User: The target is a bacterial carboxypeptidase regulatory-like domain-containing protein: MLRHLRTPLALFMCTAVLAGCESASRMADSISLPDFGSTTASENDDQRVKRTVAFPEAEYAKLDKTGTSVIKGRMSYDWQGQTIHANRAGISIAPVTTYSAEAAELALAGKTAERADPRAQAYTHIVRTDSNGYFNATGLPAGTFYVAGVIKLPDGTRSPLILSQVQVGRGQTRNIELSR

The starting design is a 72-residue minibinder: QEPVYDMNSDDNSPEARIFRRIAEAFDRAYQAAVREAREAGADLSGGEDDDELFNKLFIYAMFDPAYYYYRQ

Co-folded model of the target and the binder:
């Protein structure tokens, strides 16, 4: 259900400008933190409902950052009736916590959370697929993780987000199909 | 062994339904962040630097989806 903007926000809710790789790099640096909204905040300032979402220090303190567990698999996207496999695409693996899960629930309830605490990023693992879409993320702690990526499509656009939730035990290897 | 939750599943368990709602929020936040980056001048159609940018945008969308979700 979904006209956007007023998307009953549990749901709703957003050009051809050419710039070189240098522009992309500059933009990456300028949006490397949640305050990317300093440019966009002026567009929606008066409409935001601000909430404080405290960083759960105790929950994160219990997490290991590394371990011996493995999540591997293959990433693909069904595009126009064809299966497109990732080609050297980035994969992000982050722990499921009350912080990450509740941020999504707040967004669905139409609420705006405070900027994320940078300490959460220390628990994110990033790997890359090979040219055939296979990835092998080693050195993970035991835990439950969101595993996500996007695929560059033949028409030059990118797929929507491809996301799974995967639990892995200490020293366990899980093989998944990361697909949409 | 615990199940893998994914976006394609029609599993109707409460856990799978919660996962799909969360995935929807992350996807919308990510798409809004991409749109804002393009409007600020990023060229997301090019080379390998694009993958690093997508990872950063996804990480921020995952931790602050409400901020991006309502920016249409």
């Amino acid at each position: 259900m979904l006209r956007h903007l007023r998307t009953p926000l549990a749901l709703f809710m957003c050009t051809a400008v050419l710039a070189g790789c240098e522009s992309a790099s500059r933009m990456a640096d300028s949006i490397s933190l949640p305050d990317f909204g300093s440019t966009t905040a002026s567009e929606n300032d008066d409409q935001r409902v601000k909430r404080t979402v405290a960083f759960p220090e105790a929950e994160y303190a219990k997490l290991d950052k590394t371990g011996t567990s493995v999540i591997k698999g293959r990433m693909s996207y069904d595009w126009q009736g064809q299966t497109i496999h990732a080609n050297r695409a980035g994969i992000s693996i982050a722990p499921v916590t009350t912080y990450s899960a509740e941020a999504a629930e707040l967004a669905l309830a139409g609420k705006t959370a405070e900027r994320a605490d940078p300490r959460a990023q220390a628990y994110t693992h990033i790997v890359r697929t090979d040219s055939n879409g296979y990835f092998n993320a080693t050195g993970l702690p035991a835990g439950t993780f969101y595993v996500a990526g996007v695929i560059k499509l033949p028409d030059g656009t990118r797929s929507p987000l491809i996301l799974s939730q995967v639990q892995v035990g200490r020293g366990q290897t899980r093989n998944i199909e990361l697909s949409r | 062994q615990e199940p893998v939750y994914d976006m394609n599943s029609d599993d109707n368990s409460p856990e799978a339904r919660i996962f799909r709602r969360i995935a929807e929020a992350f996807d919308r936040a990510y798409q809004a962040a991409v749109r804002e980056a393009r409007e600020a001048g990023a060229d997301l159609s090019g080379g390998e630097d694009d993958d690093e940018l997508f990872n950063k945008l996804f990480i921020y969308a995952m931790f602050d989806p409400a901020y991006y979700y309502y920016r249409q």

Where does it sit?

Expert: Its opening loop runs along the target strand around Gln165. Helix 1 covers the target's Ala104, Tyr146 and Leu163, helix 2 lies across Ser92, Thr124 and Val150, and helix 3 meets Ala107. All structures, and all gains or losses in binding, are computed rather than measured.

User: The first trial is Phe63→His, where the binder's helix 2 rests on target Ala116 and Ala120. Does this variant represent an improvement?

Expert: Yes, a predicted improvement, and it becomes the parent, the design that further mutations build on. The pose shifts, and His63 packs against target Gln121 and hydrogen-bonds to Thr124. A polar ring probably suits these polar neighbours better.

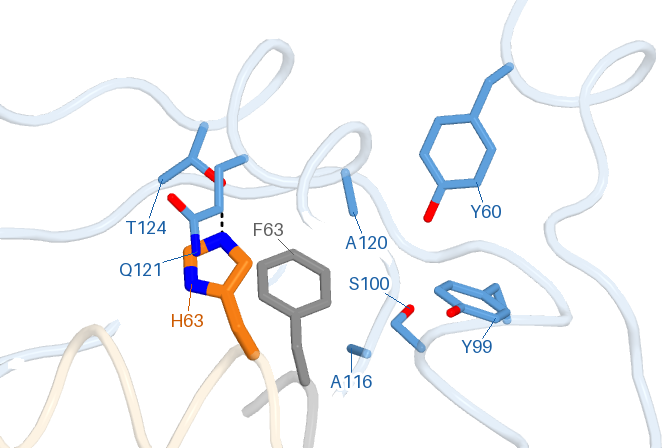
Phe63→His near target Ala116, Ala120, Gln121 and Thr124, with the old side chain gray, the new one orange and target residues blue. The close-ups each come from a single predicted structure, whose polar contacts are dashed; only those that persist from model to model count as bonds in the text.

User: Glu2, in the opening loop, touches target Gln167 and makes a backbone hydrogen bond to Arg174. Does Glu2→Pro render the binder less effective?

Expert: No, it is predicted to be about equally effective, and the parent stays. Proline keeps both contacts, suggesting that the charge is dispensable.

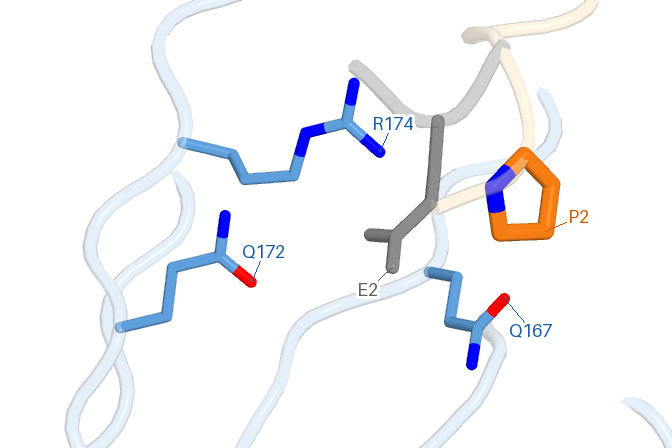
Glu2→Pro beside target Gln167, Gln172 and Arg174.

User: Does binding survive Met7→Phe/Asp27→Asn/Ala66→Leu intact?

Expert: Met7 lies against target Ile162, Leu163 and Arg180; Asp27 bonds to the Leu161 backbone and pairs with Arg180; Ala66 meets Leu106 and Ala113. With the mutations, predicted binding weakens greatly. In a shifted pose, Phe7 keeps its neighbours, Asn27 loses the salt bridge, and Leu66 loses the backbone hydrogen bond to Ala113. Either loss could matter.

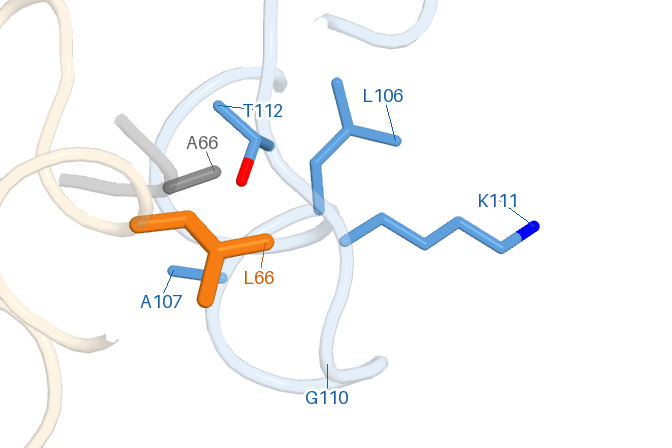
Ala66→Leu near target Ala107, Lys111 and Thr112, with the old binder laid onto the new pose.

User: Loop residue Gly47 grazes target Lys152, His63 bonds to Thr124, and Tyr67 in helix 3 meets Gly37, Ser38, Arg48 and Arg115. What does Gly47→Glu/His63→Lys/Tyr67→Trp do to the complex?

Expert: It weakens it severely in the prediction. No reliable pose emerges, so contacts cannot show which mutation is responsible.

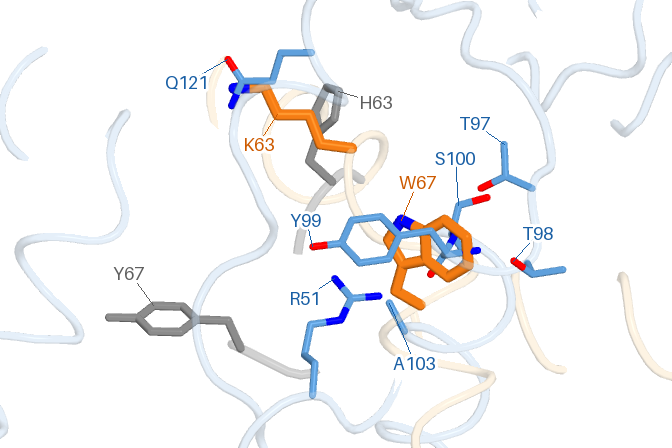
Tyr67→Trp and His63→Lys laid onto the parent's pose, near target Arg51, Tyr99 and Gln121.

User: Ala37 in helix 1 has no steady target contact. With Ala37→Gly, does the binder hold on any differently?

Expert: Yes, its predicted hold loosens. Gly37 only brushes target Pro34 and Phe36, and binder Phe58 leaves target Gly90. Glycine's flexibility may destabilize the helix.

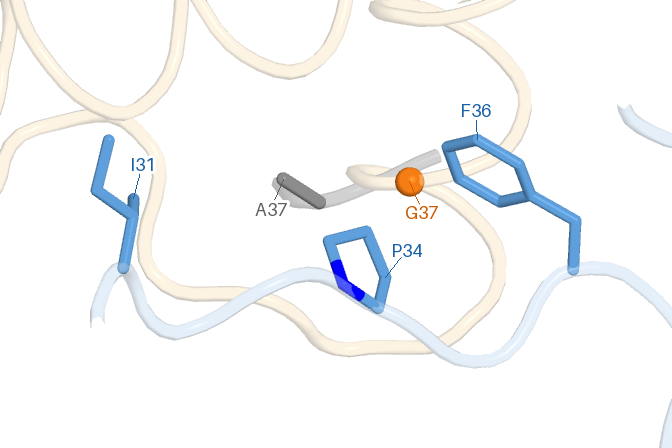
Ala37→Gly near target Ile31, Pro34 and Phe36.

User: Asp6 skims target Leu163 and Ser164. In helix 2, Glu48 has no regular partner and Asp50 pairs with target Arg158. Is Asp6→His/Glu48→Lys/Asp50→Gly an improvement?

Expert: No, a large predicted regression, with no dependable pose. Removing a salt bridge and putting glycine in a helix are plausible causes, though neither is isolated.

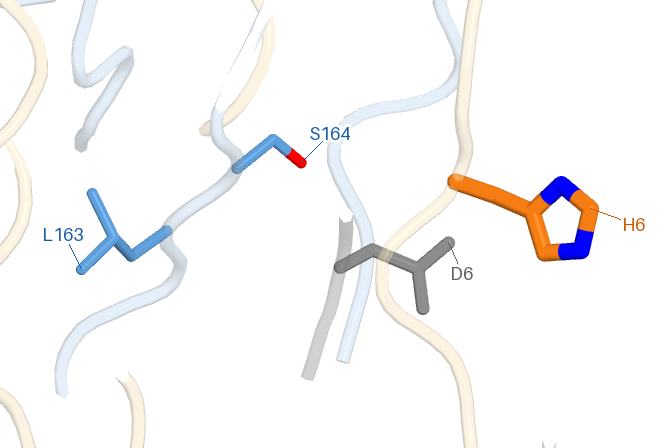
Asp6→His laid onto the parent's pose, beside target Leu163 and Ser164.

User: Does changing just that unpartnered glutamate, Glu48→Ser, make the binder less effective?

Expert: No, modelled binding is about equal, and the parent is kept. Serine finds no lasting contact either, so this position seems to contribute little.

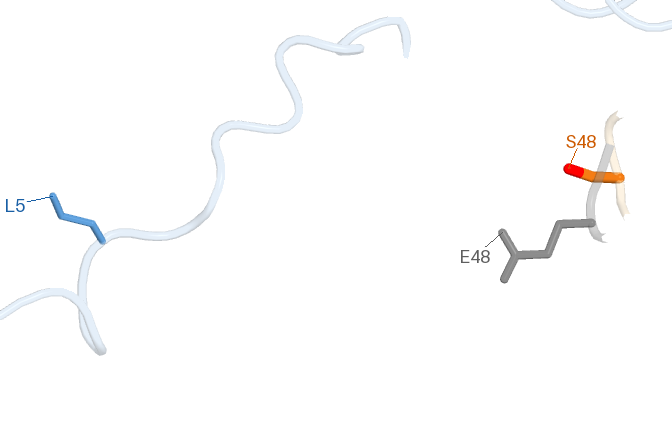
Glu48→Ser with target Leu5.

User: Gln31 and Tyr70 lightly touch target Pro160 and Thr112 respectively, while Leu53 rests on Ile31. Does binding survive Gln31→Tyr/Leu53→Phe/Tyr70→Lys intact?

Expert: No, it is predicted to weaken sharply. Tyr31 packs against Pro160, which binder Tyr30 loses; Phe53 has no steady contact; Lys70 stays peripheral. The new packing may not repay what is lost.

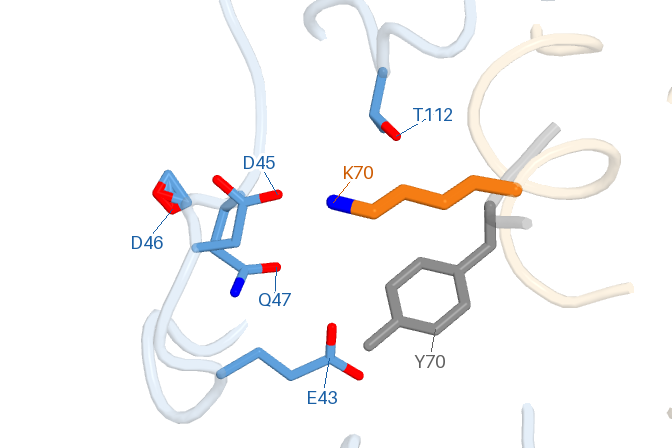
Tyr70→Lys near target Glu43, Asp45, Asp46 and Thr112.

User: Asp27 holds target Leu161 and Arg180, Glu36 has no stable partner, and Pro65 sits on target Ala103. What does Asp27→Leu/Glu36→Trp/Pro65→Arg do to the complex?

Expert: It greatly weakens the modelled complex and leaves the pose uncertain. Leucine cannot make aspartate's polar bonds, and arginine may crowd Ala103, but their effects cannot be separated.

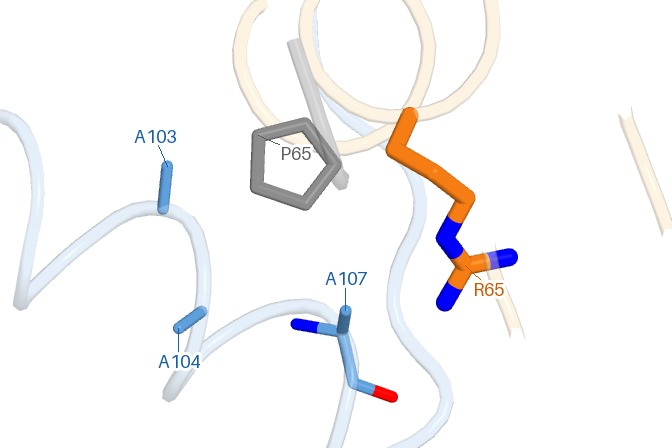
Pro65→Arg laid onto the parent's pose, by target Ala103, Ala104 and Ala107.

User: Phe58 in helix 2 covers target Gly90, Ser92, Ala148, Gly149, Val150 and Leu161. With Phe58→Ile, does the binder hold on differently?

Expert: Yes, it is predicted to hold on better, and this becomes the parent. Ile58 keeps only Gly149, Val150 and Leu161, while binder Ile59 and Tyr60 gain target Gln121. A smaller hydrophobic side chain may let the helix settle better against the strands.

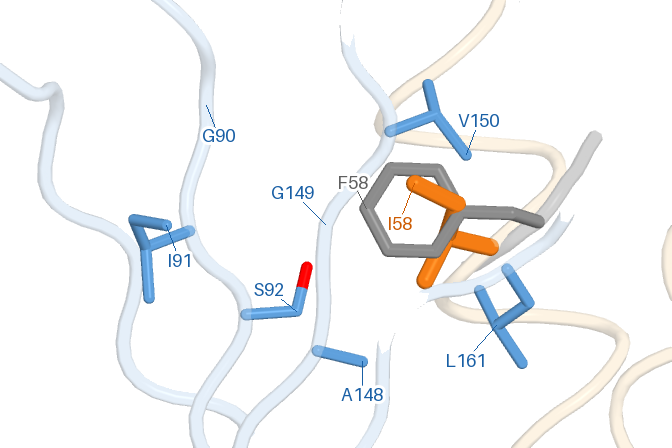
Phe58→Ile among target Gly90, Ser92, Gly149, Val150 and Leu161.

User: Ala25 in helix 1 just reaches target Ala107 and Leu108. Is Ala25→Ile an improvement?

Expert: No, a large computed regression, without a trustworthy pose. There is probably too little room for a branched side chain against that target helix.

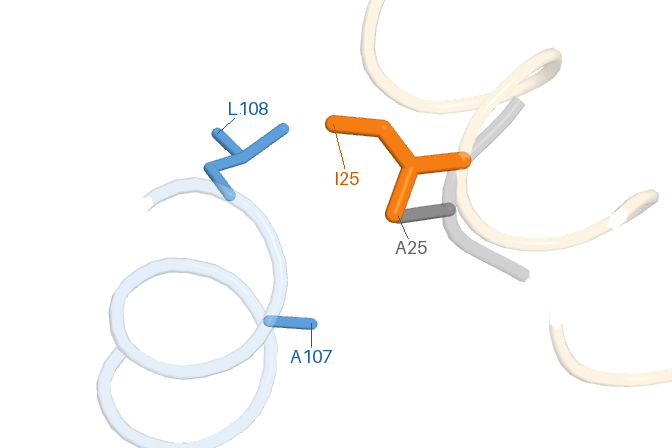
Ala25→Ile laid onto the parent's pose, against target Ala107 and Leu108.

User: Val4 rests on target Ile176, Glu36 remains unpartnered, and Lys56 grazes target Met27. Does Val4→Gln/Glu36→Phe/Lys56→Phe render the binder less effective?

Expert: Yes, far less effective in the prediction, and it cannot be placed reliably. Losing valine's hydrophobic contact could contribute, as could exposing the phenylalanines.

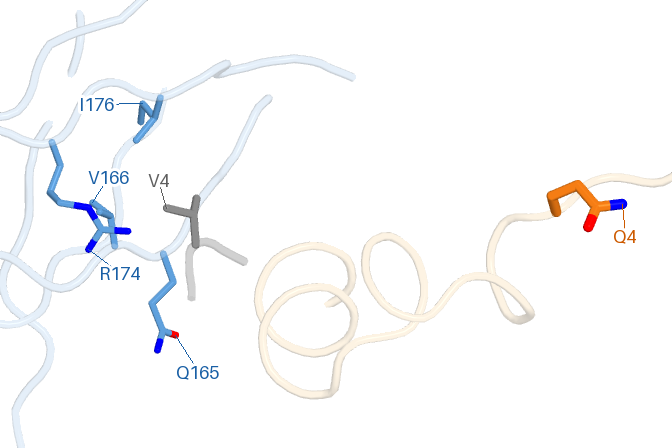
Val4→Gln laid onto the parent's pose, near target Val166 and Ile176.

User: Glu2 meets target Gln167 and Arg174. In helix 2, Phe54 lies on target Arg158, and Tyr60 on Ile31 and Gln121. Does binding survive Glu2→Pro/Phe54→Ile/Tyr60→Asp intact?

Expert: Yes, and it is predicted to improve, so all three enter the parent. Pro2 and Ile54 keep the old partners, while Asp60 touches target Leu33 and forms a salt bridge with Arg115. That pairing may help, and Glu2→Pro alone was neutral earlier, but no single mutation can be credited.

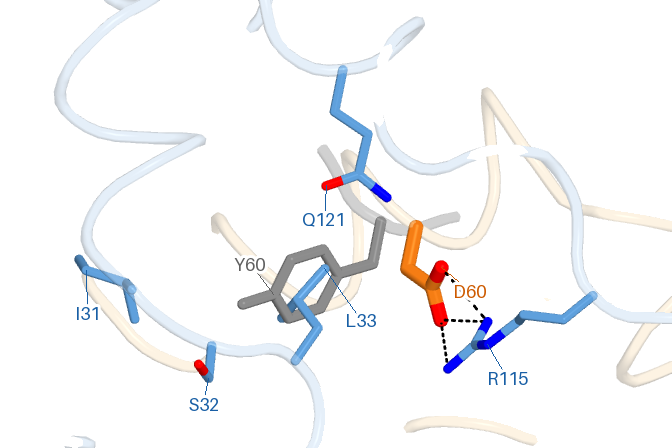
Tyr60→Asp among target Ile31, Leu33, Arg115 and Gln121.

User: Tyr5 packs against target Gln165 and pairs with its backbone, Asp64 bonds to Arg115 and the Ala116 backbone, and Tyr69 touches Gly110. What does Tyr5→Thr/Asp64→Trp/Tyr69→Val do to the complex?

Expert: It is expected to weaken it greatly. The pose shifts, Thr5 keeps only the backbone bond, Trp64 packs without the salt bridge or hydrogen bond, and Val69 loses contact. These losses probably add up.

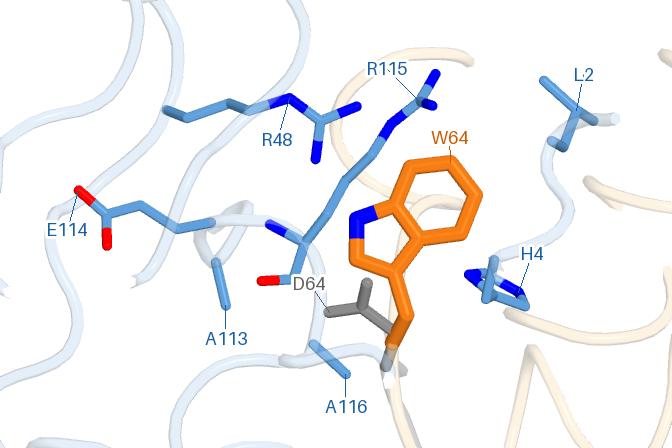
Asp64→Trp near target Arg48, Arg115 and Ala116.

User: Tyr5 lies on target Gln165, Ile54 on Arg158, and Ala66 on Leu106 and Ala107, with a backbone bond to Ala113. With Tyr5→Trp/Ile54→Val/Ala66→Val, does the binder hold on differently?

Expert: Yes, it loses some predicted hold. Trp5 and Val54 keep their partners and Val66 touches more of the target, but the pose moves and binder Asn8 loses its hydrogen bonds to target Ser179. Added bulk may displace the binder.

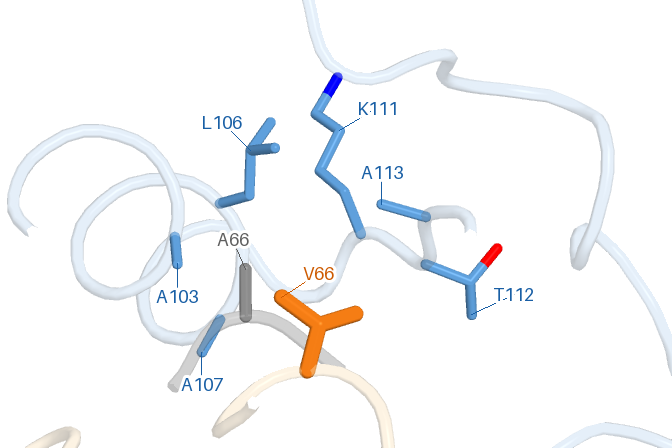
Ala66→Val among target Ala103, Leu106, Ala107, Thr112 and Ala113.

User: Pro65 starts helix 3, against target Ala103 and Ala107. Is Pro65→Ser an improvement?

Expert: No, a predicted regression. In a shifted pose, Ser65 hydrogen-bonds to target Gln121 and leaves the alanines. Proline's rigid, nonpolar ring probably suits that patch better.

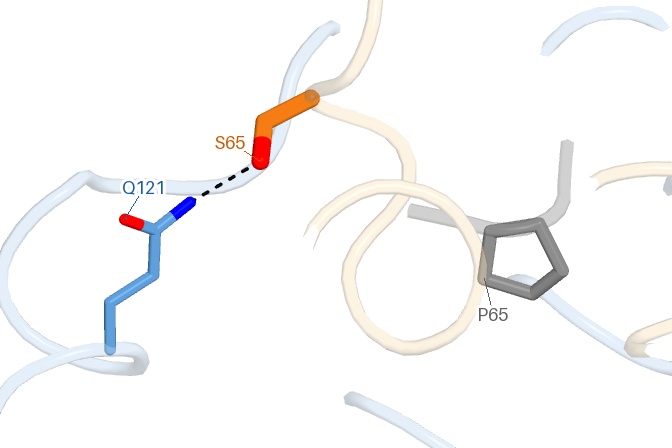
Pro65→Ser near target Gln121, with the old binder laid onto the new pose.

User: Which design ranks best overall?

Expert: The one carrying Glu2→Pro/Phe54→Ile/Phe58→Ile/Tyr60→Asp/Phe63→His, which has a confidently modelled interface and is predicted to bind far better than the start: QPPVYDMNSDDNSPEARIFRRIAEAFDRAYQAAVREAREAGADLSGGEDDDELINKLIIDAMHDPAYYYYRQ

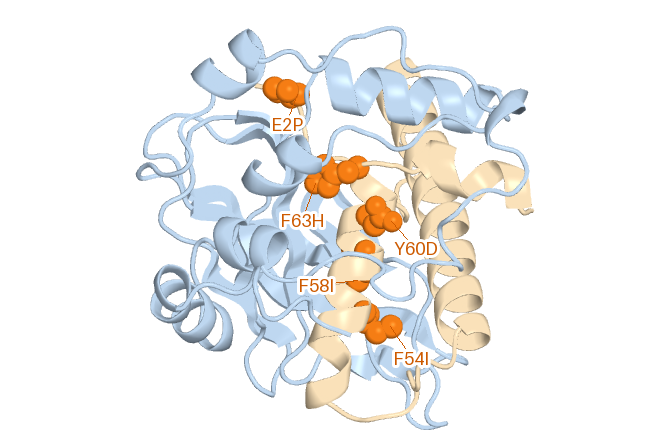
The final complex, with the target pale blue, the binder pale orange and side chains that differ from the start as orange spheres.

User: What does this target want from a binder?

Expert: From single mutations, the predictions favor histidine at binder position 63 beside target Thr124, a compact hydrophobic residue at 58 over Val150 and Leu161, proline at 65, and alanine at 25 and 37. Positions 2 and 48 appear tolerant.

Less certainly, since these changed in groups, they favor aspartates at 27, 60 and 64, facing target Arg180 or Arg115, and a small residue at 66. The modelled interface also rests on binder Val4, Tyr5, Met7 and Asn8 along the target's strands, and on hydrophobic Phe19, Ile22 and Phe26 around target Tyr146 and Leu163.

The predictions argue against branched bulk at 25, glycine within the helices, and removing the acids at 27 and 64. They also caution against choosing a side chain simply because it touches more: at 58, the smaller footprint fares better.